Biochemist: This site asks an antibody to cover exposed hydrophobic side chains while accommodating the polar backbone and charged residues around them. The target is the guanylate cyclase domain of the putative serine/threonine-protein kinase/receptor R831 from Acanthamoeba polyphaga mimivirus.

The target sequence is: TVAFIDIISASKLWEYDPDGMCESTKMYNEIIRRVTKKYGGYESFISKDRNSGEGSFCLVFSDAIQAINSCEEMQLQLLNANWPKKILQHPAAAEEFDRTDQLIFRGLRVRMALHCGSVKISQDPMTRKYQYSGSTVNITGKIT

The starting antibody Fv is: VH: QITLKESGPTLVKPTQTLTLTCTVSGFSVNNYEIIWIRQPPGKALEWLGVISVEDFKKYNAAFMSRLTITKDNSKNQVVLTMNNMDPVDTATYYCARGGGDVKGFEYWGQGTLVTVSS VL: DIQMTQSPSSLSASVGDRVTITCKASQDIEYELAWYQQKPGKAPKLLIYDATSRATGVPDRFSGSGYGTDFTFTISSLQPEDIATYFCQQLDSIPATFGQGTKLEIK

Structure prediction before any mutation:
């Protein structure tokens, strides 16, 4: 199982607050790498292409369930991370709540796409619903 | 026991296509990555490309126009194809395992020398 | 591409000597560096990964240090079986480039 992970609107945040984004990217990288190791995954060479952009990860897990659980924990840890205050003021990283007042976004918004053989699991970012299609699973935002 | 073994022709004429097969044992190409690396005689190693799980792949840009890496999961094999061979492509070709906890390449095939001459 | 420059290109030392080889990256690779040993006619053998971590079964006399762009590989007490070519590899970005190698000979 392969997970592709990247930061949504990273270039806008870099332009807005380079110092804050530098700190935010370090925190993001640390969370992704720590949680990957916790769930027995490893970082693929695919993610080491400089043309893929900063903050992009390609992670390999032996089990689809481990990959899903890892992605869910990453989203929770990203939501609760100690993001710089100026970063949180930009629309691309600001807090966002659903209609039941549950926090669903805070800090760097991170998209996650999973490939599980022939089964794809994705979350529609507009509706927060999971979808199963092709070879891609997208997980965006907090799972409560 | 983890092993990798390169097989294919040892002599190729200029302009011909090279096809090398890496056969692995002790692990699955479904769980680990395979990297192709070559070493011209007396020169530095050159990283050629990688094929990851789910058939994701990347190539060294210097070789991208003539290099293809594919795999057959049922045979636990990875195939390197390099078009338009030239005498400067004479080298020992290796496959190696990537991925897992160790970031370097811990497992290599023995290598196969490919000579390109008319 | 990231260039890896090793120094020296060749080196002669006596058994028991401390041997030091350096590797410089053309840009910051943090700690993503490996060291290999290659004997004639053989595939490379991984000695050090992540700049400082010894691979399984590698003797304590082999060590690595460095961060960023400047890296050092050390053999604390040279043994006769250490005759080989040694080279670094950056693993920060593809292509995962190798240094040109340092040929180590025993006097």
């Amino acid at each position: 199982t392969v997970a592709f992970i990247d930061i949504i609107s990273a270039s806008k945040l870099w332009e807005y607050d380079p110092d804050g984004m530098c700190e935010s990217t370090k925190m993001y990288n640390e969370i992704i790498r720590r949680v990957t190791k916790k769930y027995g995954g490893y970082e693929s060479f695919i993610s080491k292409d400089r043309n893929s952009g900063e903050g992009s990860f390609c992670l390999v897990f032996s089990d689809a369930i481990q990959a899903i659980n890892s992605c869910e924990e990453m989203q929770l840890q990203l939501l609760n991370a100690n993001w710089p205050k100026k970063i949180l003021q930009h629309p691309a990283a600001a807090e966002e709540f659903d209609r039941t007042d549950q926090l669903i976004f805070r800090g760097l918004r991170v998209r996650m796409a999973l490939h599980c053989g022939s089964v794809k699991i994705s979350q529609d970012p507009m509706t927060r619903k999971y979808q199963y299609s092709g070879s891609t699973v997208n997980i965006t935002g907090k799972i409560t | 026991q983890i092993t990798l073994k390169e097989s294919g022709p040892t002599l190729v004429k200029p302009t011909q296509t090279l096809t090398l097969t890496c056969t692995v044992s002790g692990f699955s190409v479904n769980n680990y990555e395979i990297i192709w690396i070559r070493q011209p005689p007396g020169k530095a190693l050159e990283w050629l490309g990688v094929i990851s799980v789910e058939d994701f792949k990347k190539y060294n840009a210097a070789f991208m126009s003539r290099l293809t890496i594919t795999k057959d999961n049922s045979k636990n094999q990875v195939v390197l194809t390099m078009n338009n061979m030239d005498p400067v492509d004479t080298a020992t070709y290796y496959c190696a395992r990537g991925g897992g906890d160790v970031k370097g390449f811990e497992y290599w095939g023995q290598g196969t020398l490919v000579t390109v001459s008319s | 591409d990231i260039q890896m420059t090793q120094s020296p290109s060749s080196l002669s030392a006596s058994v028991g000597d401390r041997v030091t080889i350096t590797c410089k990256a053309s840009q910051d690779i943090e700690y993503e560096l490996a060291w290999y040993q290659q004997k004639p006619g053989k595939a490379p053998k991984l000695l050090i990964y992540d700049a400082t971590s010894r691979a399984t079964g590698v003797p304590d006399r082999f060590s690595g240090s460095g961060y960023g762009t400047d890296f050092t590989f050390t053999i604390s007490s040279l043994q006769p079986e250490d005759i080989a070519t040694y080279f670094c590899q950056q693993l920060d970005s593809i292509p995962a480039t190798f240094g040109q190698g340092t040929k180590l000979e025993i006097k």

Structural biologist: The structures and outcomes here are all computed predictions, not measurements. Numbering runs sequentially along each chain, and each mutant is compared with its parent, the best design so far.

Biochemist: Take heavy Glu33 to Arg, Glu54 to Thr and Lys58 to Tyr. Glu33 hydrogen-bonds to target Ser44 and the Phe45 backbone, Glu54 to the target Gly117 backbone, and Lys58 pairs with target Asp49. Would predicted binding be weaker or stronger?

Structural biologist: Far weaker, by prediction. No reliable binding pose emerges. Losing those polar contacts is a plausible cause, but the blame cannot be divided among the substitutions.

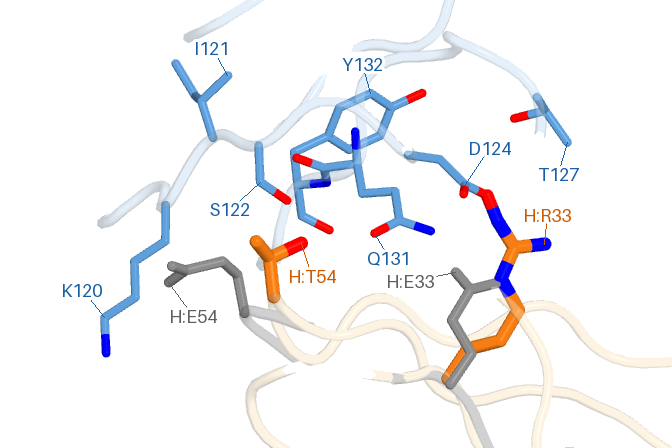
Heavy Glu54 to Thr and Glu33 to Arg, with the parent overlaid on the new pose, old side chains gray, new ones orange, and target residues including Lys120, Ile121 and Tyr132 blue. Here and below, any dashes link polar atoms that lie close in one sampled model; the text follows the consensus of the predictions, so the two can differ.

Biochemist: What is the effect of heavy Glu54 to Tyr with Gly100 to Phe? Glu54 also rests against target Val2 and His115, while Gly100 grazes target Tyr42.

Structural biologist: Predicted to be neutral. Tyr54 keeps the backbone hydrogen bond and reaches target Val119 and Ile121, while Phe100 covers target Tyr42 and Val60. The salt bridge from heavy Lys58 and a hydrogen bond from heavy Asn31 disappear, perhaps cancelling the extra packing.

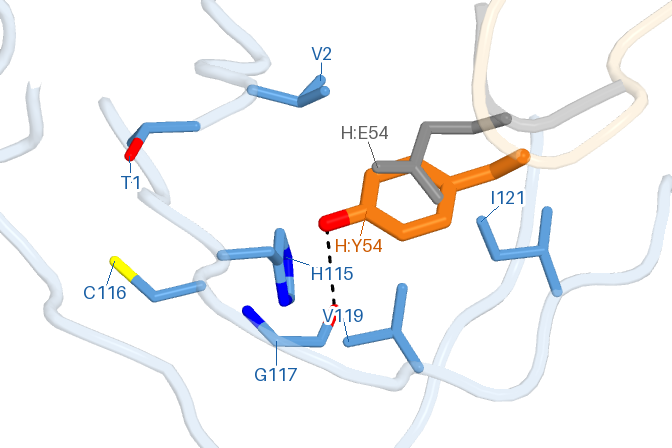
Heavy Glu54 to Tyr beside target Val2, Gly117, Val119 and Ile121.

Biochemist: Consider heavy Asp55 to Gly and Phe56 to Leu, with light Ile94 to Val. Asp55 has no lasting contact, Phe56 touches target Val2, Phe4, Ile46 and His115, and Ile94 touches target Phe45, Lys48 and Asp49. Improvement or liability?

Structural biologist: Neither, in the model. Leu56 retains only target Ile46, while Val94 preserves a backbone hydrogen bond to target Lys48. Heavy Trp47 now meets target Phe45, which may help compensate for the smaller side chains.

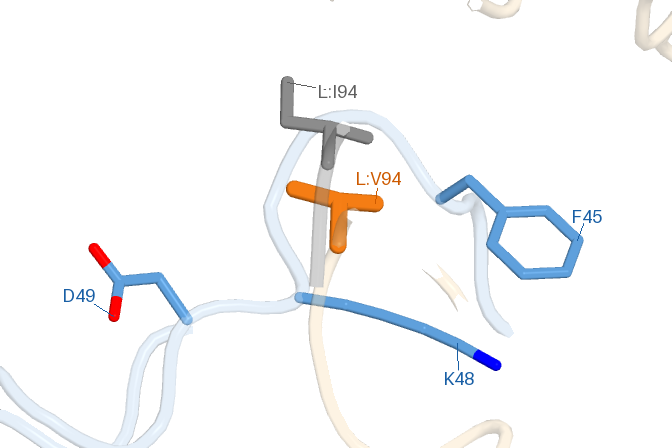
Light Ile94 to Val beside target Phe45, Lys48 and Asp49.

Biochemist: With heavy Gly99 to Tyr and light Leu91 to Val, would predicted binding be weaker than the parent's, or stronger? Gly99 brushes target Tyr42, while Leu91 lies against target Phe45 and hydrogen-bonds through its backbone to target Lys48.

Structural biologist: Probably neither; predicted binding is roughly equal. However, the antibody sits differently and neither new residue makes a lasting contact, so this says little about what the original pose tolerates.

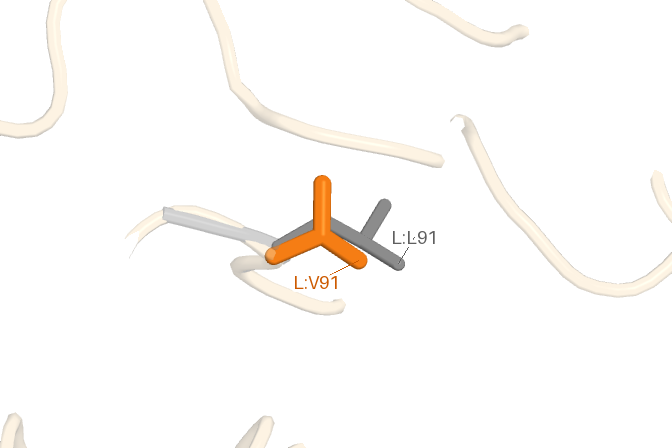
Light Leu91 to Val, with the parent overlaid on the new pose.

Biochemist: What is the effect of heavy Lys57 to Trp with light Ile94 to Met? Lys57 only skims target Ile46, whereas Ile94 sits against the target loop carrying Phe45 and Lys48.

Structural biologist: Probably negative, though the prediction leaves doubt. The pose is too uncertain for contacts to explain it.

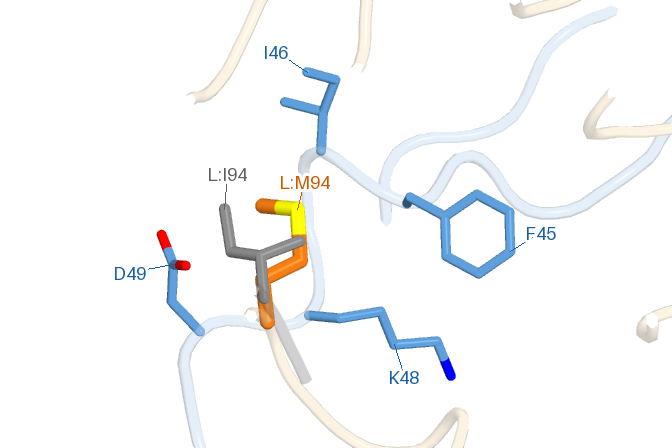
Light Ile94 to Met near target Phe45, Ile46, Lys48 and Asp49.

Biochemist: Do heavy Asn31 to His, Glu54 to Val and Gly99 to Phe help or hurt? The Asn31 backbone bonds to target Tyr42, Glu54 contacts target Val2, His115 and Gly117, and Gly99 hardly reaches the target.

Structural biologist: They are computed to be neutral. Val54 meets target Val2, Val119 and Ile121, and Phe99 reaches target Phe45. Hydrogen bonds from heavy positions 31 and 52 are lost, so hydrophobic contact may simply replace polar contact.

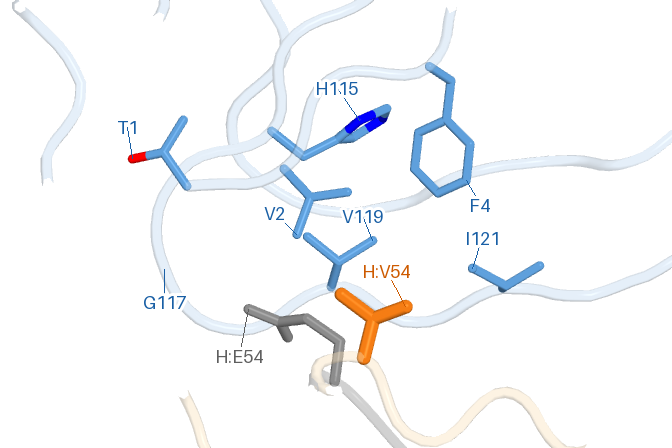
Heavy Glu54 to Val beside target Val2, Val119 and Ile121.

Biochemist: Now heavy Glu54 to Phe and Gly100 to Pro, with light Ile94 to Val. The old residues lie by target Val2, Tyr42 and Phe45, respectively. Is predicted binding weaker or stronger?

Structural biologist: Expected to be about equal, so the starting design remains the parent. Phe54 finds the same hydrophobic patch as Tyr and Val do, while heavy Asn31 and Ser52 lose hydrogen bonds. Covering that patch brings no net predicted gain in any of these combinations.

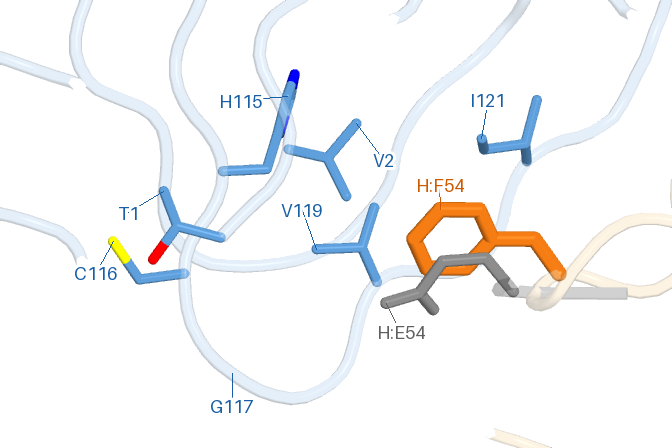
Heavy Glu54 to Phe beside target Val2, Val119 and Ile121.

Biochemist: What is the effect of light Asp92 to Tyr with Ile94 to Val? Asp92 scarcely reaches target Lys48, and Ile94 contacts target Phe45, Lys48 and Asp49.

Structural biologist: Slightly positive in the prediction, and this becomes the parent. Tyr92 lies against target Arg50, which also gains a salt bridge from light Glu32. Val94 keeps target Phe45 and the backbone bond. An aromatic ring suits arginine's flat, charged group, so Tyr92 may contribute, although its effect is not isolated.

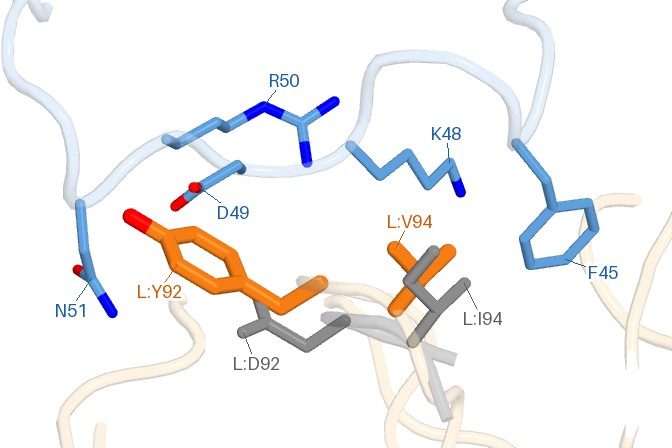
Light Asp92 to Tyr and Ile94 to Val beside target Phe45, Lys48 and Arg50.

Biochemist: Is heavy Lys57 to Asn with light Tyr92 to Asp an improvement or a liability? Lys57 grazes target Ile46, and Tyr92 has that contact with target Arg50.

Structural biologist: A large predicted liability, with no dependable pose. Losing the ring may matter, but Asp92 is tolerated in earlier designs. That casts suspicion on replacing heavy Lys57, though its slight contact offers no explanation.

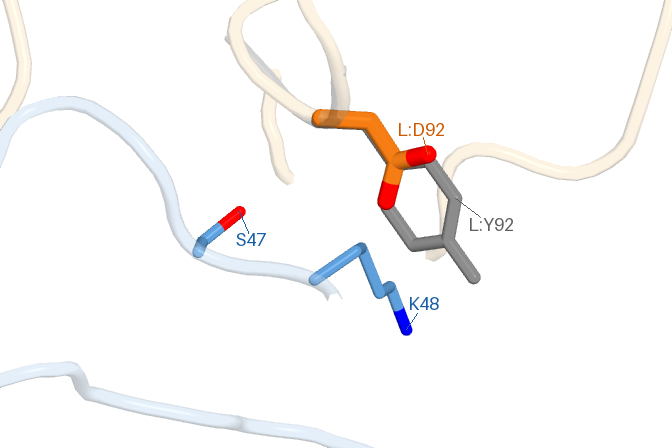
Light Tyr92 to Asp near target Ser47 and Lys48, with the parent overlaid on the new pose.

Biochemist: Would heavy Glu33 to Ser alone weaken or strengthen predicted binding? Glu33 rests on target Tyr42 and Ser44, hydrogen-bonding to Ser44 and the Phe45 backbone.

Structural biologist: It is predicted to weaken it greatly, and the antibody cannot be placed reliably. The likely reason is that glutamate has both the reach and the acceptor oxygens to engage this loop, while serine is too short.

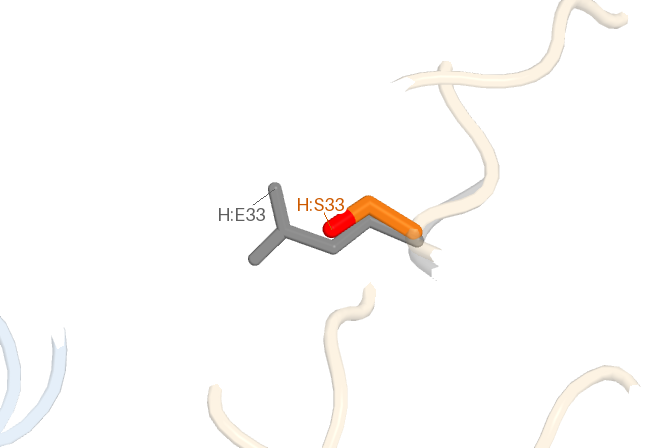
Heavy Glu33 to Ser, with the parent overlaid on the new pose.

Biochemist: What is the effect of heavy Ile35 to Trp with Gly99 to Arg? Ile35 touches target Phe45, and Gly99 brushes target Tyr42.

Structural biologist: Negative, as modelled. Trp35 still meets target Phe45, but Arg99 finds no stable partner, and heavy Glu33 loses its bond to the target backbone. The added bulk may disturb the fit around that loop.

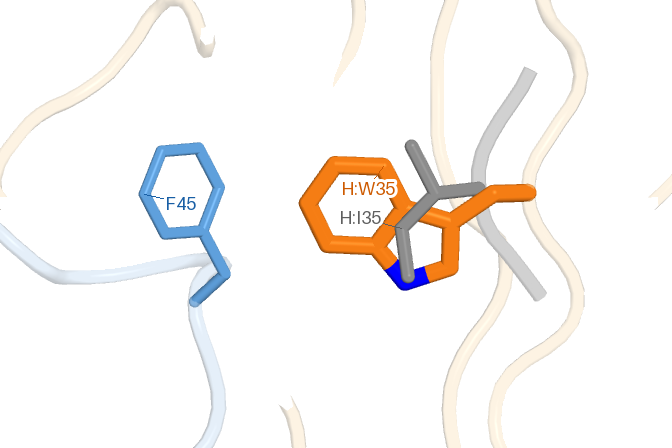
Heavy Ile35 to Trp beside target Phe45.

Biochemist: Does heavy Asn31 to Asp help or hurt? Asn31 hydrogen-bonds through its backbone to target Tyr42.

Structural biologist: It slightly improves predicted binding and is carried forward. Asp31 makes the same bond, so the contacts do not explain the gain.

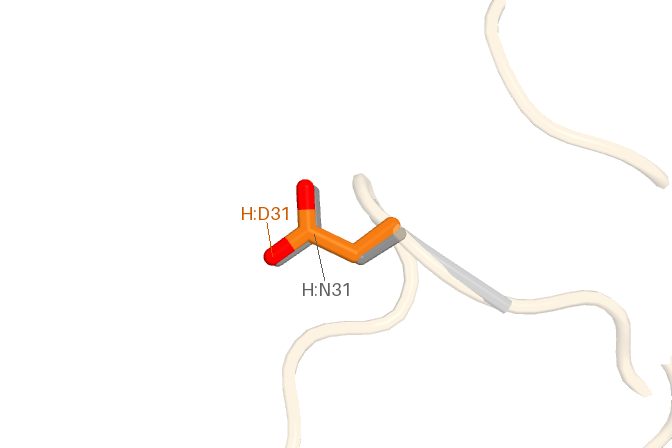
Heavy Asn31 to Asp in close-up.

Biochemist: Take heavy Gly100 to Pro with Lys103 to Asp. Gly100 skims target Tyr42, and in this parent Lys103 forms a salt bridge with target Glu43. Is modelled binding weaker or stronger?

Structural biologist: Roughly equal by prediction, so the parent stays. Pro100 rests on target Tyr42, and Asp103 pairs with target Lys37, so either charge finds a partner. Light Asp28 gains a bridge to target Lys26 while heavy Ser52 loses its bond to target Ser44, suggesting an even trade.

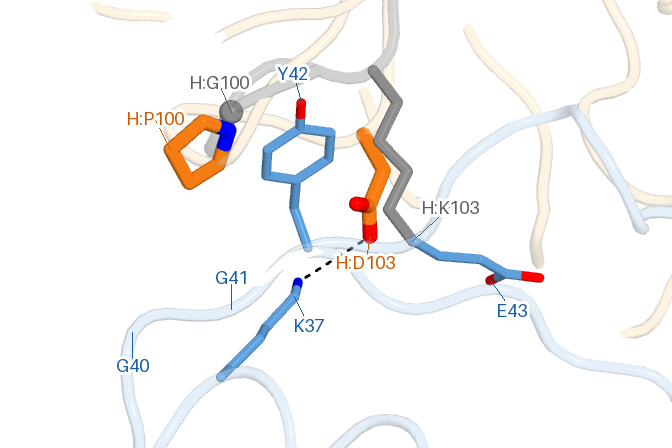
Heavy Gly100 to Pro and Lys103 to Asp near target Lys37, Tyr42 and Glu43.

Biochemist: What is the effect of heavy Glu33 to Met, Val53 to Met and Phe56 to Met? Glu33 bonds to target Ser44 and Phe45, Val53 touches target Val60, and Phe56 covers the patch around target Phe4 and Ile46.

Structural biologist: Strongly negative in the computation, with no trustworthy pose. Methionine cannot reproduce a carboxylate's hydrogen bonds, which fits the other mutants lacking heavy Glu33, though the accompanying substitutions may also hurt.

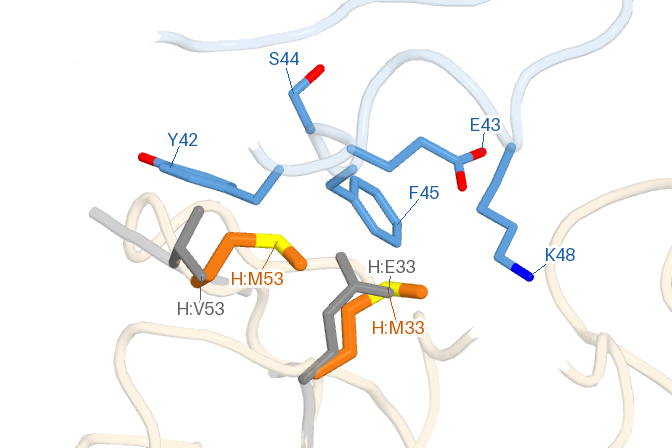
Heavy Glu33 to Met and Val53 to Met near target Tyr42, Ser44 and Phe45, with the parent overlaid on the new pose.

Biochemist: Is heavy Lys58 to Leu with Gly100 to Pro an improvement or a liability? Lys58 now rests on target Ile46 without its original salt bridge, and Gly100 grazes target Tyr42.

Structural biologist: A slight predicted liability. Leu58 touches target Ile46 and Asp49, and Pro100 meets target Tyr42. Light Glu30 and Glu32 lose their salt bridges to target Arg33, which may outweigh that packing.

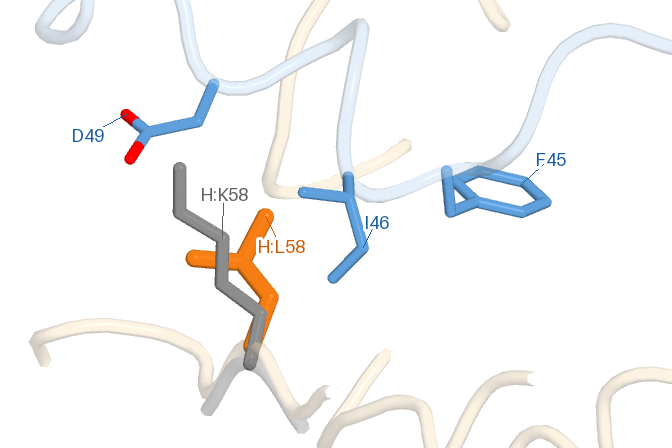
Heavy Lys58 to Leu beside target Phe45, Ile46 and Asp49.

Biochemist: And heavy Gly100 to Pro alone, at that glancing contact with target Tyr42? Is computed binding weaker or stronger?

Structural biologist: Predicted to be weaker, and the pose is uncertain. Proline may restrict a loop that benefits from glycine's flexibility. If so, the accompanying substitutions in the earlier proline mutants soften or mask that cost.

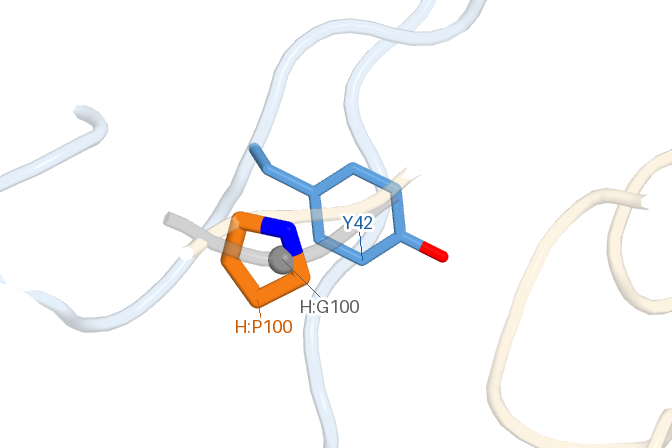
Heavy Gly100 to Pro near target Tyr42.

Biochemist: What is the effect of heavy Lys58 to Leu and Lys103 to Asp, with light Tyr31 to Lys? Lys58 touches target Ile46, Lys103 pairs with target Glu43, and Tyr31 just reaches target Arg33.

Structural biologist: Strongly positive by prediction, making this the parent. Leu58 keeps target Ile46, Asp103 pairs with target Lys37, and Lys31 has no persistent contact. Light Asp28 gains a bridge to target Lys26 and light Glu30 a hydrogen bond to target Asn29, while heavy Glu54 loses contacts. A better charge match with the target's basic helix is a plausible reason, but no single substitution can take the credit.

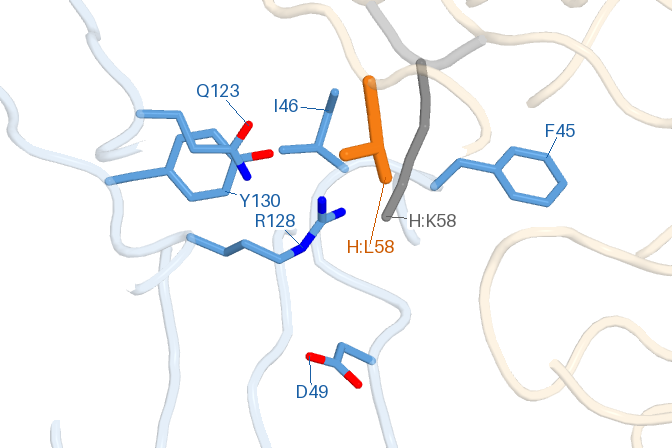
Heavy Lys58 to Leu near target Phe45, Ile46, Asp49 and Tyr130.

Biochemist: Do light Glu30 to Gln and Asp50 to Glu help or hurt? Glu30 touches target Lys26, bonds to Asn29 and pairs with Arg33, while light Asp50 pairs with target Lys37.

Structural biologist: They hurt predicted binding. Gln30 hydrogen-bonds to target Asn29 and Arg33 but cannot form a salt bridge. Glu50 keeps target Lys37, yet heavy Asp103 loses it. Both charge and side-chain length may matter here, though their effects are not separated.

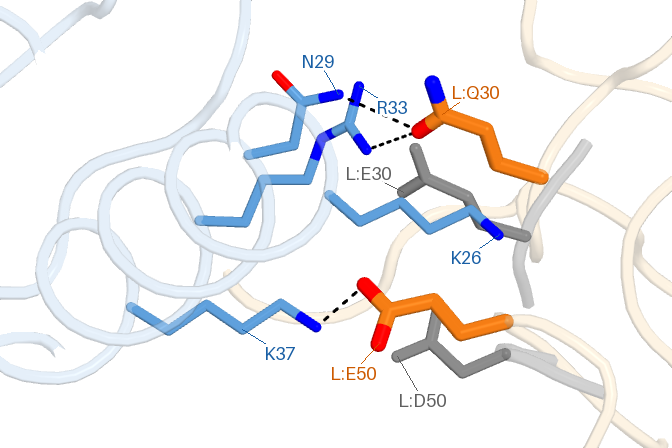
Light Glu30 to Gln and Asp50 to Glu beside target Lys26, Asn29, Arg33 and Lys37.

Biochemist: Which design is best overall?

Structural biologist: The one carrying heavy Asn31 to Asp, Lys58 to Leu and Lys103 to Asp, with light Tyr31 to Lys, Asp92 to Tyr and Ile94 to Val. Its predicted binding is far better than the starting design's, with moderate confidence in the modelled interface.

Its sequence is: VH: QITLKESGPTLVKPTQTLTLTCTVSGFSVNDYEIIWIRQPPGKALEWLGVISVEDFKLYNAAFMSRLTITKDNSKNQVVLTMNNMDPVDTATYYCARGGGDVDGFEYWGQGTLVTVSS VL: DIQMTQSPSSLSASVGDRVTITCKASQDIEKELAWYQQKPGKAPKLLIYDATSRATGVPDRFSGSGYGTDFTFTISSLQPEDIATYFCQQLYSVPATFGQGTKLEIK

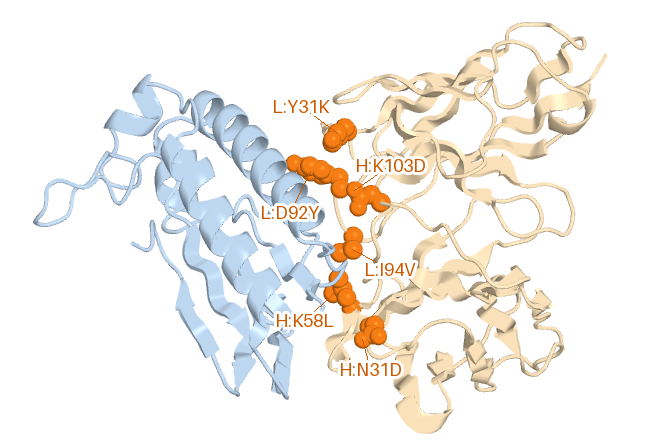
The whole complex, with the target pale blue, the antibody pale orange and side chains that differ from the start as orange spheres.

Biochemist: So what does this target want from a binder?

Structural biologist: The predictions favor glutamate at heavy 33, hydrogen-bonded to target Ser44 and the Phe45 backbone. The ring of target Phe45 is surrounded by hydrophobic side chains: heavy Ile35, Trp47, Val50 and Phe105, and light Leu91 and Val94. Those light residues also hold target Lys48 through their backbones. Heavy Phe56 and Leu58 cover target Ile46, and light Tyr92 offers a ring to target Arg50. Facing target Lys26, Arg33 and Lys37, the favored design places acids at light 28, 30, 32 and 50 and heavy 103.

The predictions argue against replacing heavy Glu33 or introducing proline alone at heavy 100. More tentatively, since the evidence comes from combinations, they discourage replacing heavy Lys57, enlarging heavy 35 and 99 together, or disturbing the light chain's acids opposite the helix. Extra hydrophobic contact at heavy 54 shows no net predicted benefit in the combinations tried.